Client: I want to understand a small bacterial protein with a helix-hairpin-helix fold as a binding target. The site is chemically mixed: greasy leucines on its helices sit beside glycine-rich loops, which expose polar backbone, and charges of both signs lie around them. A binder has to satisfy all of that at once. These are the starting sequences.

Target, helix-hairpin-helix protein: MTESNAAQTGEGFPKTGAPALRALLGAGYTELSQLTSVSEKELAKLHGMGPKALRILREALAERGLTFAEK

Binder, a 79-residue minibinder, as it starts: PSIESIEAKIYERIKDEKARRLAIKIVRAVKQLEGELSERELENMVRNAFKRAKFKDKREAERDMREVLELAIELLKAQ

Modelled complex:
Amino acid sequence: MTESNAAQTGEGFPKTGAPALRALLGAGYTELSQLTSVSEKELAKLHGMGPKALRILREALAERGLTFAEK
Amino acid sequence: PSIESIEAKIYERIKDEKARRLAIKIVRAVKQLEGELSERELENMVRNAFKRAKFKDKREAERDMREVLELAIELLKAQ
């Protein structure tokens, strides 16, 4: 909720909690815009990537006019 | 060392602009994790990030990646 600055400060991801951030980074993703090339289904397979984190990422993408890939 | 001092070292040691931008993103992510990361996990993160970026000059990218890893570890240990 109070974490809008994380997305705007150049970190590349909104605050999703450490497990989800670690999962994204472990897969080699370093910024939100890269997630348009991967489906939500594929991201959900990563350990630590729970429903709340996925919702936060989806909303952050939408704020930028972006979406996860279809498949 | 502060995140700002680490970022300054990135600009000093890495000349390729794409690699600089990637390094900044990595060290900021390390700071956001606040020490909840092992050095082994950090190395994996850095290697995968550089792999996904698909740099053309592989030898330069390898040197840059090692610099990023060194600096990211320095930041990690300061947390």
């Amino acid at each position: 909720m109070t974490e809008s600055n994380a997305a705007q400060t150049g970190e590349g991801f909104p605050k999703t909690g450490a497990p989800a951030l670690r999962a994204l980074l472990g897969a080699g993703y370093t910024e939100l815009s890269q997630l348009t090339s991967v489906s939500e289904k594929e991201l959900a397979k990563l350990h630590g990537m729970g429903p709340k984190a996925l919702r936060i990422l989806r909303e952050a993408l939408a704020e930028r006019g972006l979406t996860f890939a279809e498949k | 060392p502060s995140i700002e001092s680490i970022e300054a070292k990135i600009y000093e040691r890495i000349k390729d602009e794409k690699a600089r931008r990637l390094a900044i993103k990595i060290v900021r992510a390390v700071k956001q994790l606040e020490g909840e990361l092992s050095e082994r996990e950090l190395e994996n993160m850095v290697r995968n990030a550089f792999k996904r970026a698909k740099f053309k000059d592989k030898r330069e990218a390898e040197r840059d990646m090692r610099e990023v890893l060194e600096l990211a570890i320095e930041l990690l240990k300061a947390q």

Consultant: One caution first: every structure and every outcome we discuss comes from computation, and nothing here has been measured at the bench. At the start, binder helix 2 lies along target A18, L21, L25 and T30, with K25 pairing with target E31. Binder helix 3 reaches the backbone of target G26 and A27 through N48 and R52.

Client: Begin with helix 2 of the binder. The first candidate is L22→I, one greasy side chain for another of equal size but different branching. What happens?

Consultant: Predicted affinity increases, by a large margin, so I22 enters the working design. L22 rests against target T30, whereas I22 only grazes it. Meanwhile the neighbouring binder R21 forms a salt bridge with target E31, and binder A29 loses its contact with target L25. The new charge pairing may help, but these contacts don't fully account for so large a gain.

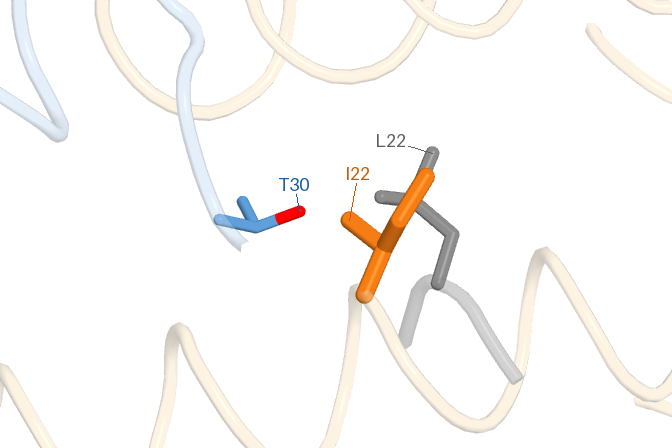
L22→I in close-up, with the old side chain in gray, the new one in orange and target T30 in blue. These views use one predicted model apiece and draw its polar contacts as dashes; some don't hold up in repeat predictions, and the text doesn't count them.

Client: Next is A29→L, further along helix 2. It puts a larger greasy side chain in place of a very small one.

Consultant: It is predicted to be strongly damaging, and A29 stays. In the working design, A29 sits loosely near target L21 and L25. L29 presses firmly against both, which looks like an improvement on paper. The contacts therefore don't explain the loss, and they warn against equating more greasy contact with better binding.

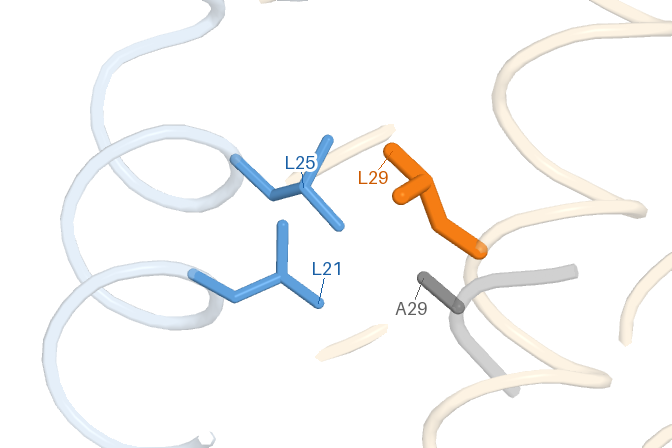
A29→L in close-up, with target L21 and L25.

Client: Moving to helix 3, what about R52→A, which cuts a long charged side chain down to a stub?

Consultant: This candidate is less likely to bind, by the model, so the working design keeps R52. That arginine hydrogen-bonds to the backbone of target A27 and to target Y29, and also lies against Y29. A52 has only loose contact with target G28 and Q34. The likely reason is that alanine is too short to cover the tyrosine.

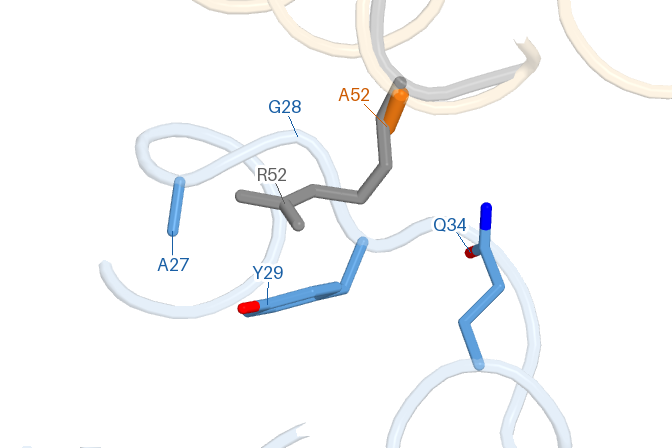
R52→A in close-up, with target A27, G28, Y29 and Q34.

Client: And at the same position, R52→P?

Consultant: Predicted affinity decreases sharply, and R52 remains. P52 keeps no lasting contact with the target, so the links to target A27 and Y29 all go. Binder N44 picks up a hydrogen bond to the backbone of target G26, evidently not enough to compensate. Proline also tends to disrupt helices, which probably adds to the harm.

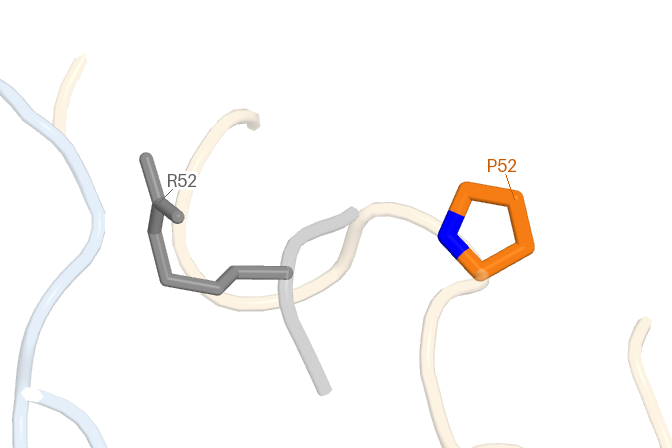
R52→P in close-up, with the old binder laid onto the new pose and no target residue near enough to draw.

Client: Also on helix 3, consider M45→I, a flexible greasy side chain exchanged for a branched one.

Consultant: It is predicted to be tolerated, with no real change, so M45 stays. M45 touches both target R22 and L25; I45 keeps L25 and gives up R22. Binder A29 now makes contact with L25 as well. Both side chains are greasy, which probably explains why either can serve beside that leucine.

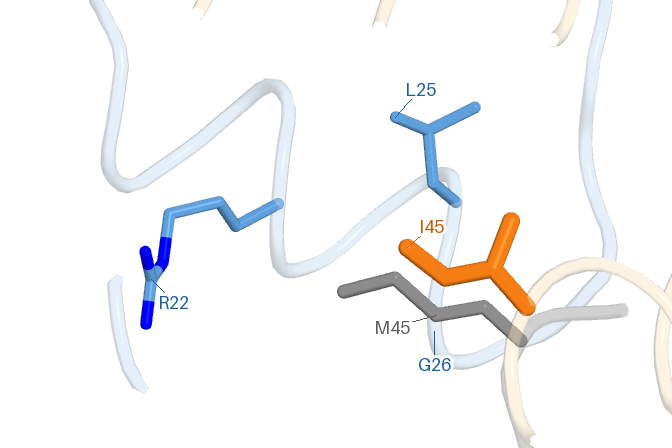
M45→I in close-up, with target R22, L25 and G26.

Client: Back on helix 2, the candidate is K25→Y. A positive charge goes and an aromatic ring comes in.

Consultant: It is predicted to be damaging, and K25 is retained. In the working design, K25 lies against target E11, G12 and T30. Y25 gives up E11 but reaches target G12, F13, L25 and T30, while binder A29 closes on target L21 and L25. Contact grows, yet the prediction worsens. A bulky ring may suit these polar loops poorly, though the contacts alone don't show why.

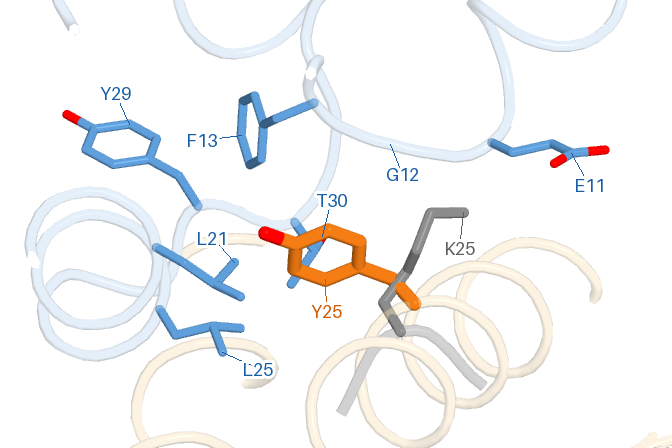
K25→Y in close-up, with target E11, G12, F13, L21, L25, Y29 and T30.

Client: Now helix 4, with K77→R, one positive side chain for another.

Consultant: Predicted affinity stays about where it was, and K77 is kept. Neither the lysine nor the arginine has a lasting contact with the target. The position lies away from the interface and the charge is unchanged, so a flat result is unsurprising.

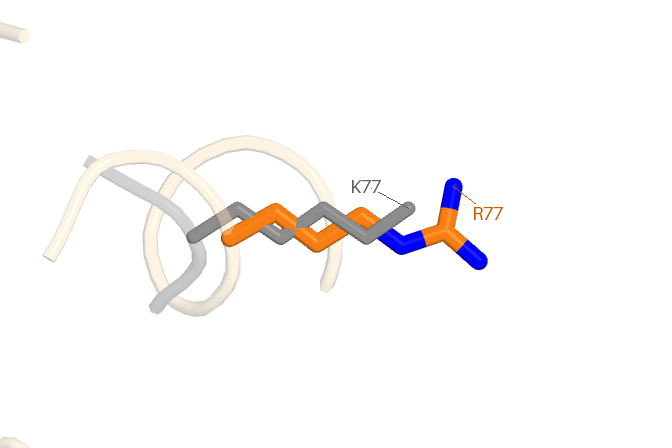
K77→R in close-up, with no target residue near enough to draw.

Client: Position 25 again, this time K25→N: a long charged side chain becomes a short, neutral, polar one.

Consultant: This candidate is more likely to bind, by the model, and N25 joins I22 in the working design. K25 lies against target E11, G12 and T30. N25 still touches T30, and its side chain hydrogen-bonds to the backbone of target G10 and T30. Nearby, binder R21 settles against target T9 and G10, and binder I26 against T30. A compact polar group plausibly suits loops that expose their backbone.

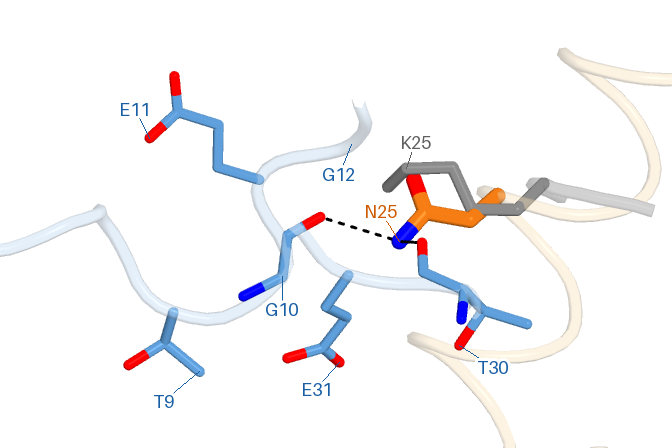
K25→N in close-up, with target T9, G10, E11, G12, T30 and E31.

Client: What about the binder's loop between helices 2 and 3? L37→N trades a greasy side chain for a polar one.

Consultant: The model sees no meaningful difference, so L37 stays. Both L37 and N37 merely skim target R22. With so little contact to begin with, the change in polarity probably has little to act on.

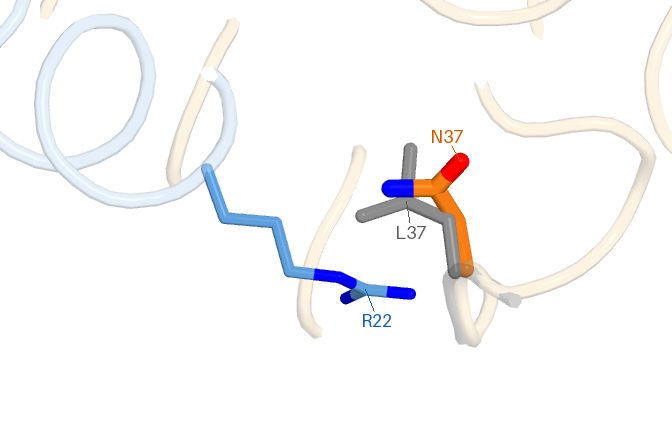
L37→N in close-up, with target R22.

Client: On helix 3, A49→Q replaces a tiny side chain with a longer polar one.

Consultant: It is predicted to be severely damaging, and the working design retains A49. That alanine sits lightly beside target G28 and T30. For Q49 the model gives no placement firm enough to trust, so its new contacts can't be read. One cautious inference is that there is little room here for a longer side chain.

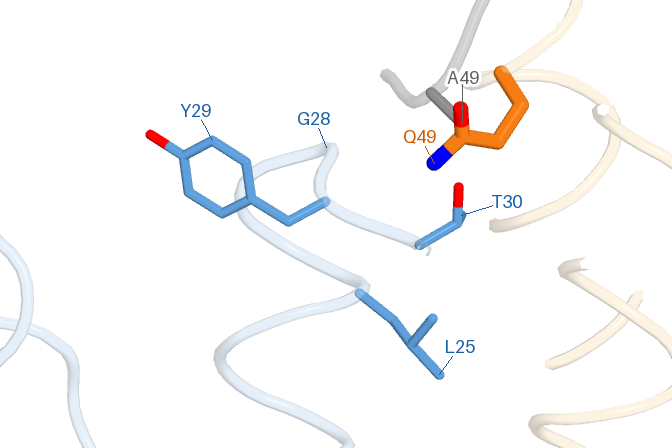
A49→Q in close-up, with target L25, G28, Y29 and T30.

Client: In the loop again, E36→K reverses a charge. Does that matter beside target R22?

Consultant: It is tolerated, by the model, and E36 stays. The binder's own backbone at position 36 hydrogen-bonds to target R22, and it does so with either residue. Because that link doesn't depend on the side chain, the charge reversal probably costs little.

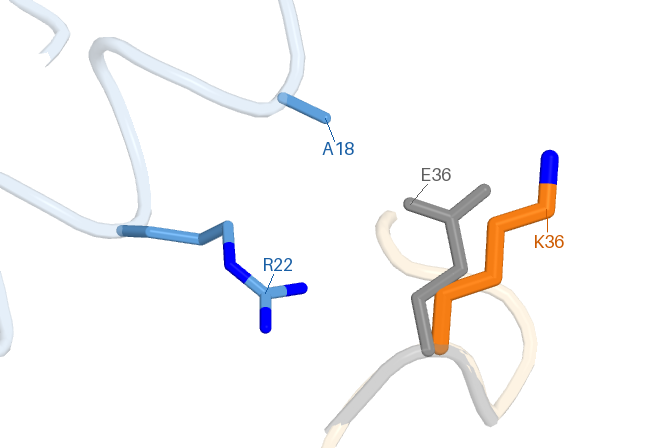
E36→K in close-up, with target A18 and R22.

Client: M45→I comes up a second time, now with N25 in the background. Does the new setting alter the answer?

Consultant: Again the predicted effect is close to nil, and M45 remains. I45 still touches target L25 and still gives up target R22. This time binder R52 also loses its hydrogen bond to target Y29, without a visible penalty. Contact with L25 seems to be what the two residues usefully share.

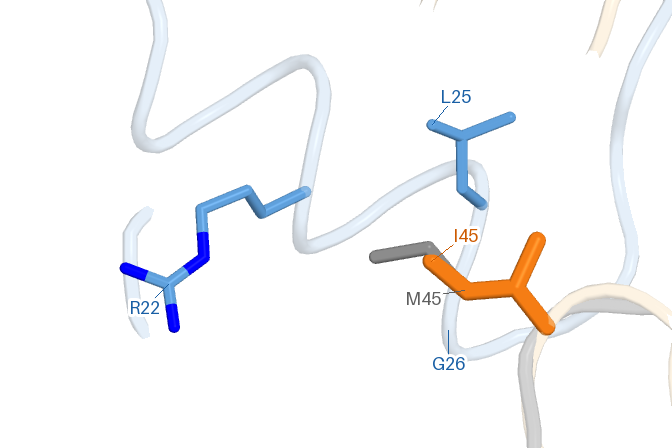
M45→I in close-up on the later working design, with target R22, L25 and G26.

Client: Helix 4 offers another charge reversal, E60→K.

Consultant: Predicted affinity barely moves, so E60 is kept. Neither side chain has a lasting contact with the target. The position appears too far from the interface for its charge to matter much.

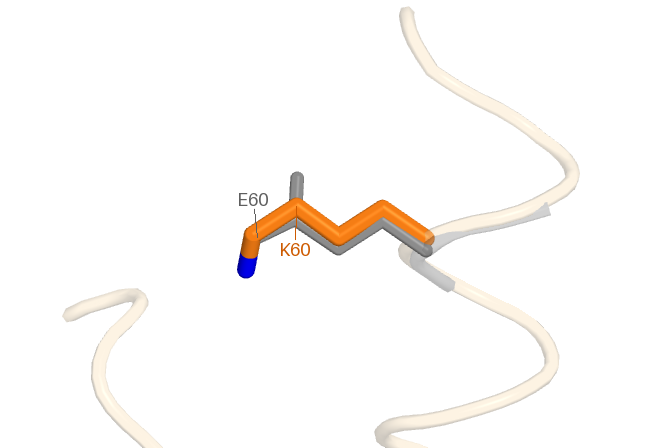
E60→K in close-up, with no target residue near enough to draw.

Client: On helix 2, Q32→N keeps the same polar group on a shorter side chain.

Consultant: That is predicted to be neutral, and Q32 stays. Q32 rests against target L21, while the shorter N32 only brushes it. The weaker contact has no evident cost, which suggests that Q32 contributes modestly.

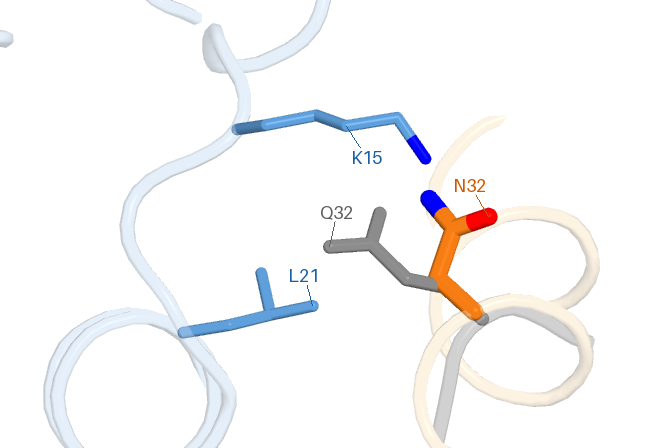
Q32→N in close-up, with target K15 and L21.

Client: E41→Y, on helix 3, swaps a negative charge for an aromatic ring.

Consultant: The candidate comes out level with the working design, which keeps E41. E41 forms a salt bridge with target R22. Y41 instead lies against target R22 and G26, and its side chain hydrogen-bonds to the backbone of R22. Binder E36 takes over the salt bridge, while binder A29 loses target L21 and binder M45 loses R22. Gains and losses seem to cancel.

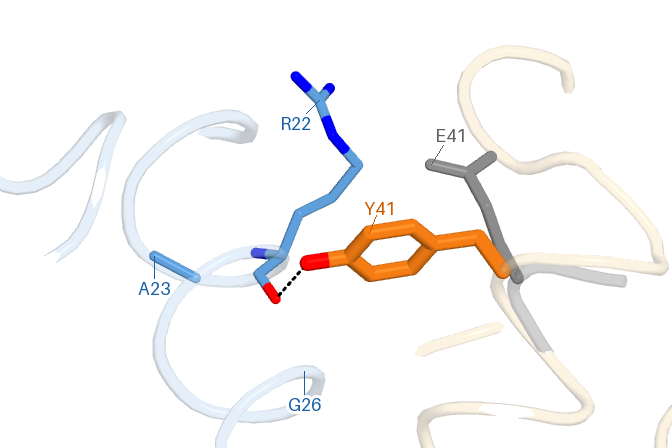
E41→Y in close-up, with target R22, A23 and G26.

Client: Return to position 52 with R52→L, which is long but greasy and uncharged.

Consultant: It is predicted to be tolerated, and R52 stays in place. R52 hydrogen-bonds to target Y29 and to the backbone of target A27, and lies against Y29. L52 loses both hydrogen bonds but still covers Y29 and touches target G28. Compared with alanine and proline at this position, that suggests covering the tyrosine matters more than the hydrogen bonds.

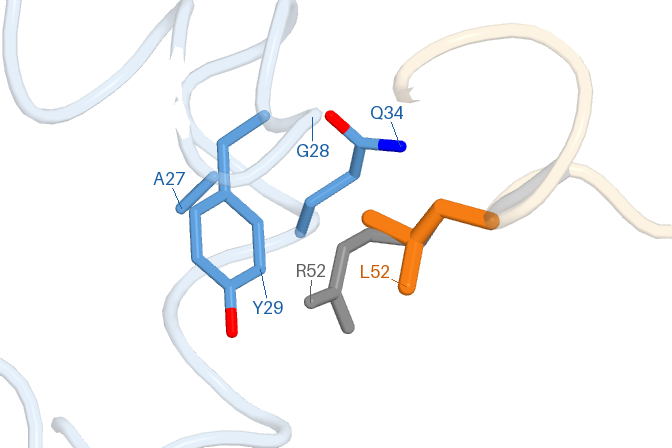
R52→L in close-up, with target A27, G28, Y29 and Q34.

Client: L37→V is a small trim in the loop. Does it register?

Consultant: Not noticeably: predicted affinity is essentially unchanged, and L37 is kept. L37 only grazes target R22, and V37 has no lasting contact at all. Binder R52 also loses its hydrogen bond to target Y29. As with asparagine here, the slight contact at position 37 seems dispensable.

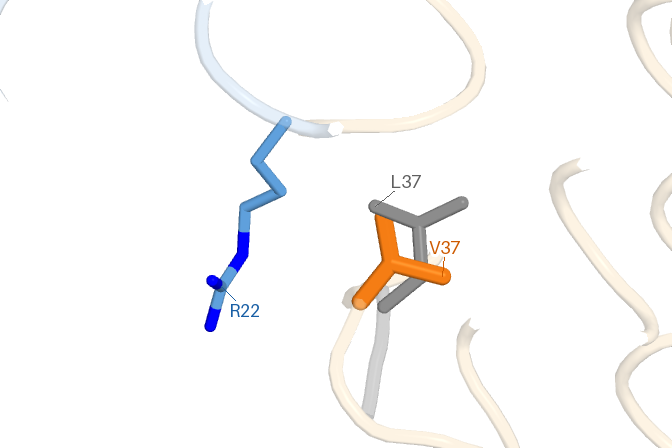
L37→V in close-up, with target R22.

Client: A29→M puts a long, unbranched greasy side chain at position 29.

Consultant: This one is tolerated, by the model, though not advantageous, so A29 remains. A29 touches target L21 and L25; M29 touches both and adds target F13. Binder M45 also reaches target G26, and binder A49 reaches target G28. Leucine fared far worse here, so size alone can't be the problem. Methionine's flexibility may let it fit, although leucine was tried before N25 was in place.

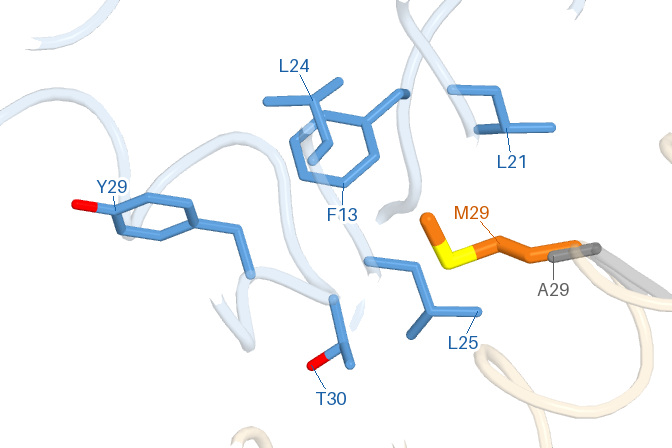
A29→M in close-up, with target F13, L21, L24, L25, Y29 and T30.

Client: And E36→A, which removes the loop side chain's charge altogether?

Consultant: The prediction again shows no clear shift, and E36 stays. The backbone hydrogen bond from E36 to target R22 disappears, leaving A36 in only light contact with R22. Neighbouring E41 pairs with R22 in the working design, which may make position 36 less critical.

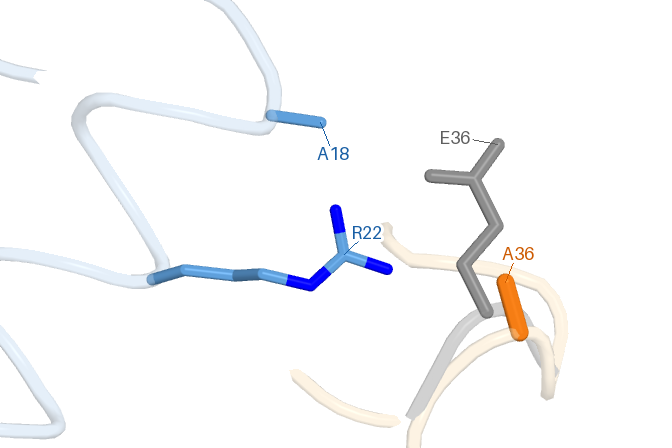
E36→A in close-up, with target A18 and R22.

Client: Which design stands at the end?

Consultant: The one carrying L22→I + K25→N. It is far more likely to bind than the starting design, by the model, and its predicted interface is confident.

Final binder: PSIESIEAKIYERIKDEKARRIAINIVRAVKQLEGELSERELENMVRNAFKRAKFKDKREAERDMREVLELAIELLKAQ

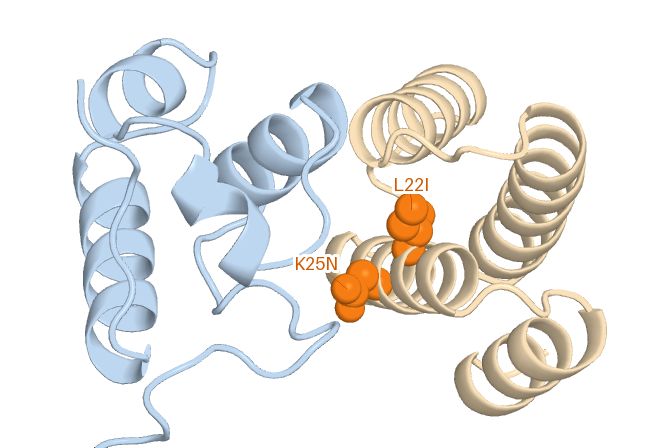
The whole final complex, with the target in pale blue, the binder in pale orange and the side chains at I22 and N25 as orange spheres.

Client: So what does this target want from a binder?

Consultant: The predictions favor a helix 2 that meets the polar loops with small, well-matched groups. At position 25, short polar asparagine beats lysine, and tyrosine does worse than lysine despite touching more. Isoleucine is favored over leucine at 22, for reasons the contacts only partly show. R21 completes this patch, against target T9 and G10 and paired with E31, though it was never varied itself.

Around target L21 and L25, keep position 29 small: alanine serves well, methionine is tolerated and leucine is predicted to be damaging. Position 45 needs a greasy side chain against L25, and methionine or isoleucine will do. Position 52 needs enough length to cover target Y29, which arginine and leucine have; avoid alanine and, above all, proline. Leave A49 small, since glutamine is predicted to be severely damaging there.

Near target R22, positions 36, 37 and 41 accept varied chemistry, as does the shortened side chain at 32. The two positions tried on helix 4, 60 and 77, appear to be bystanders. Above all, judge a mutation by how it suits its surroundings, because extra contact alone is a poor guide here.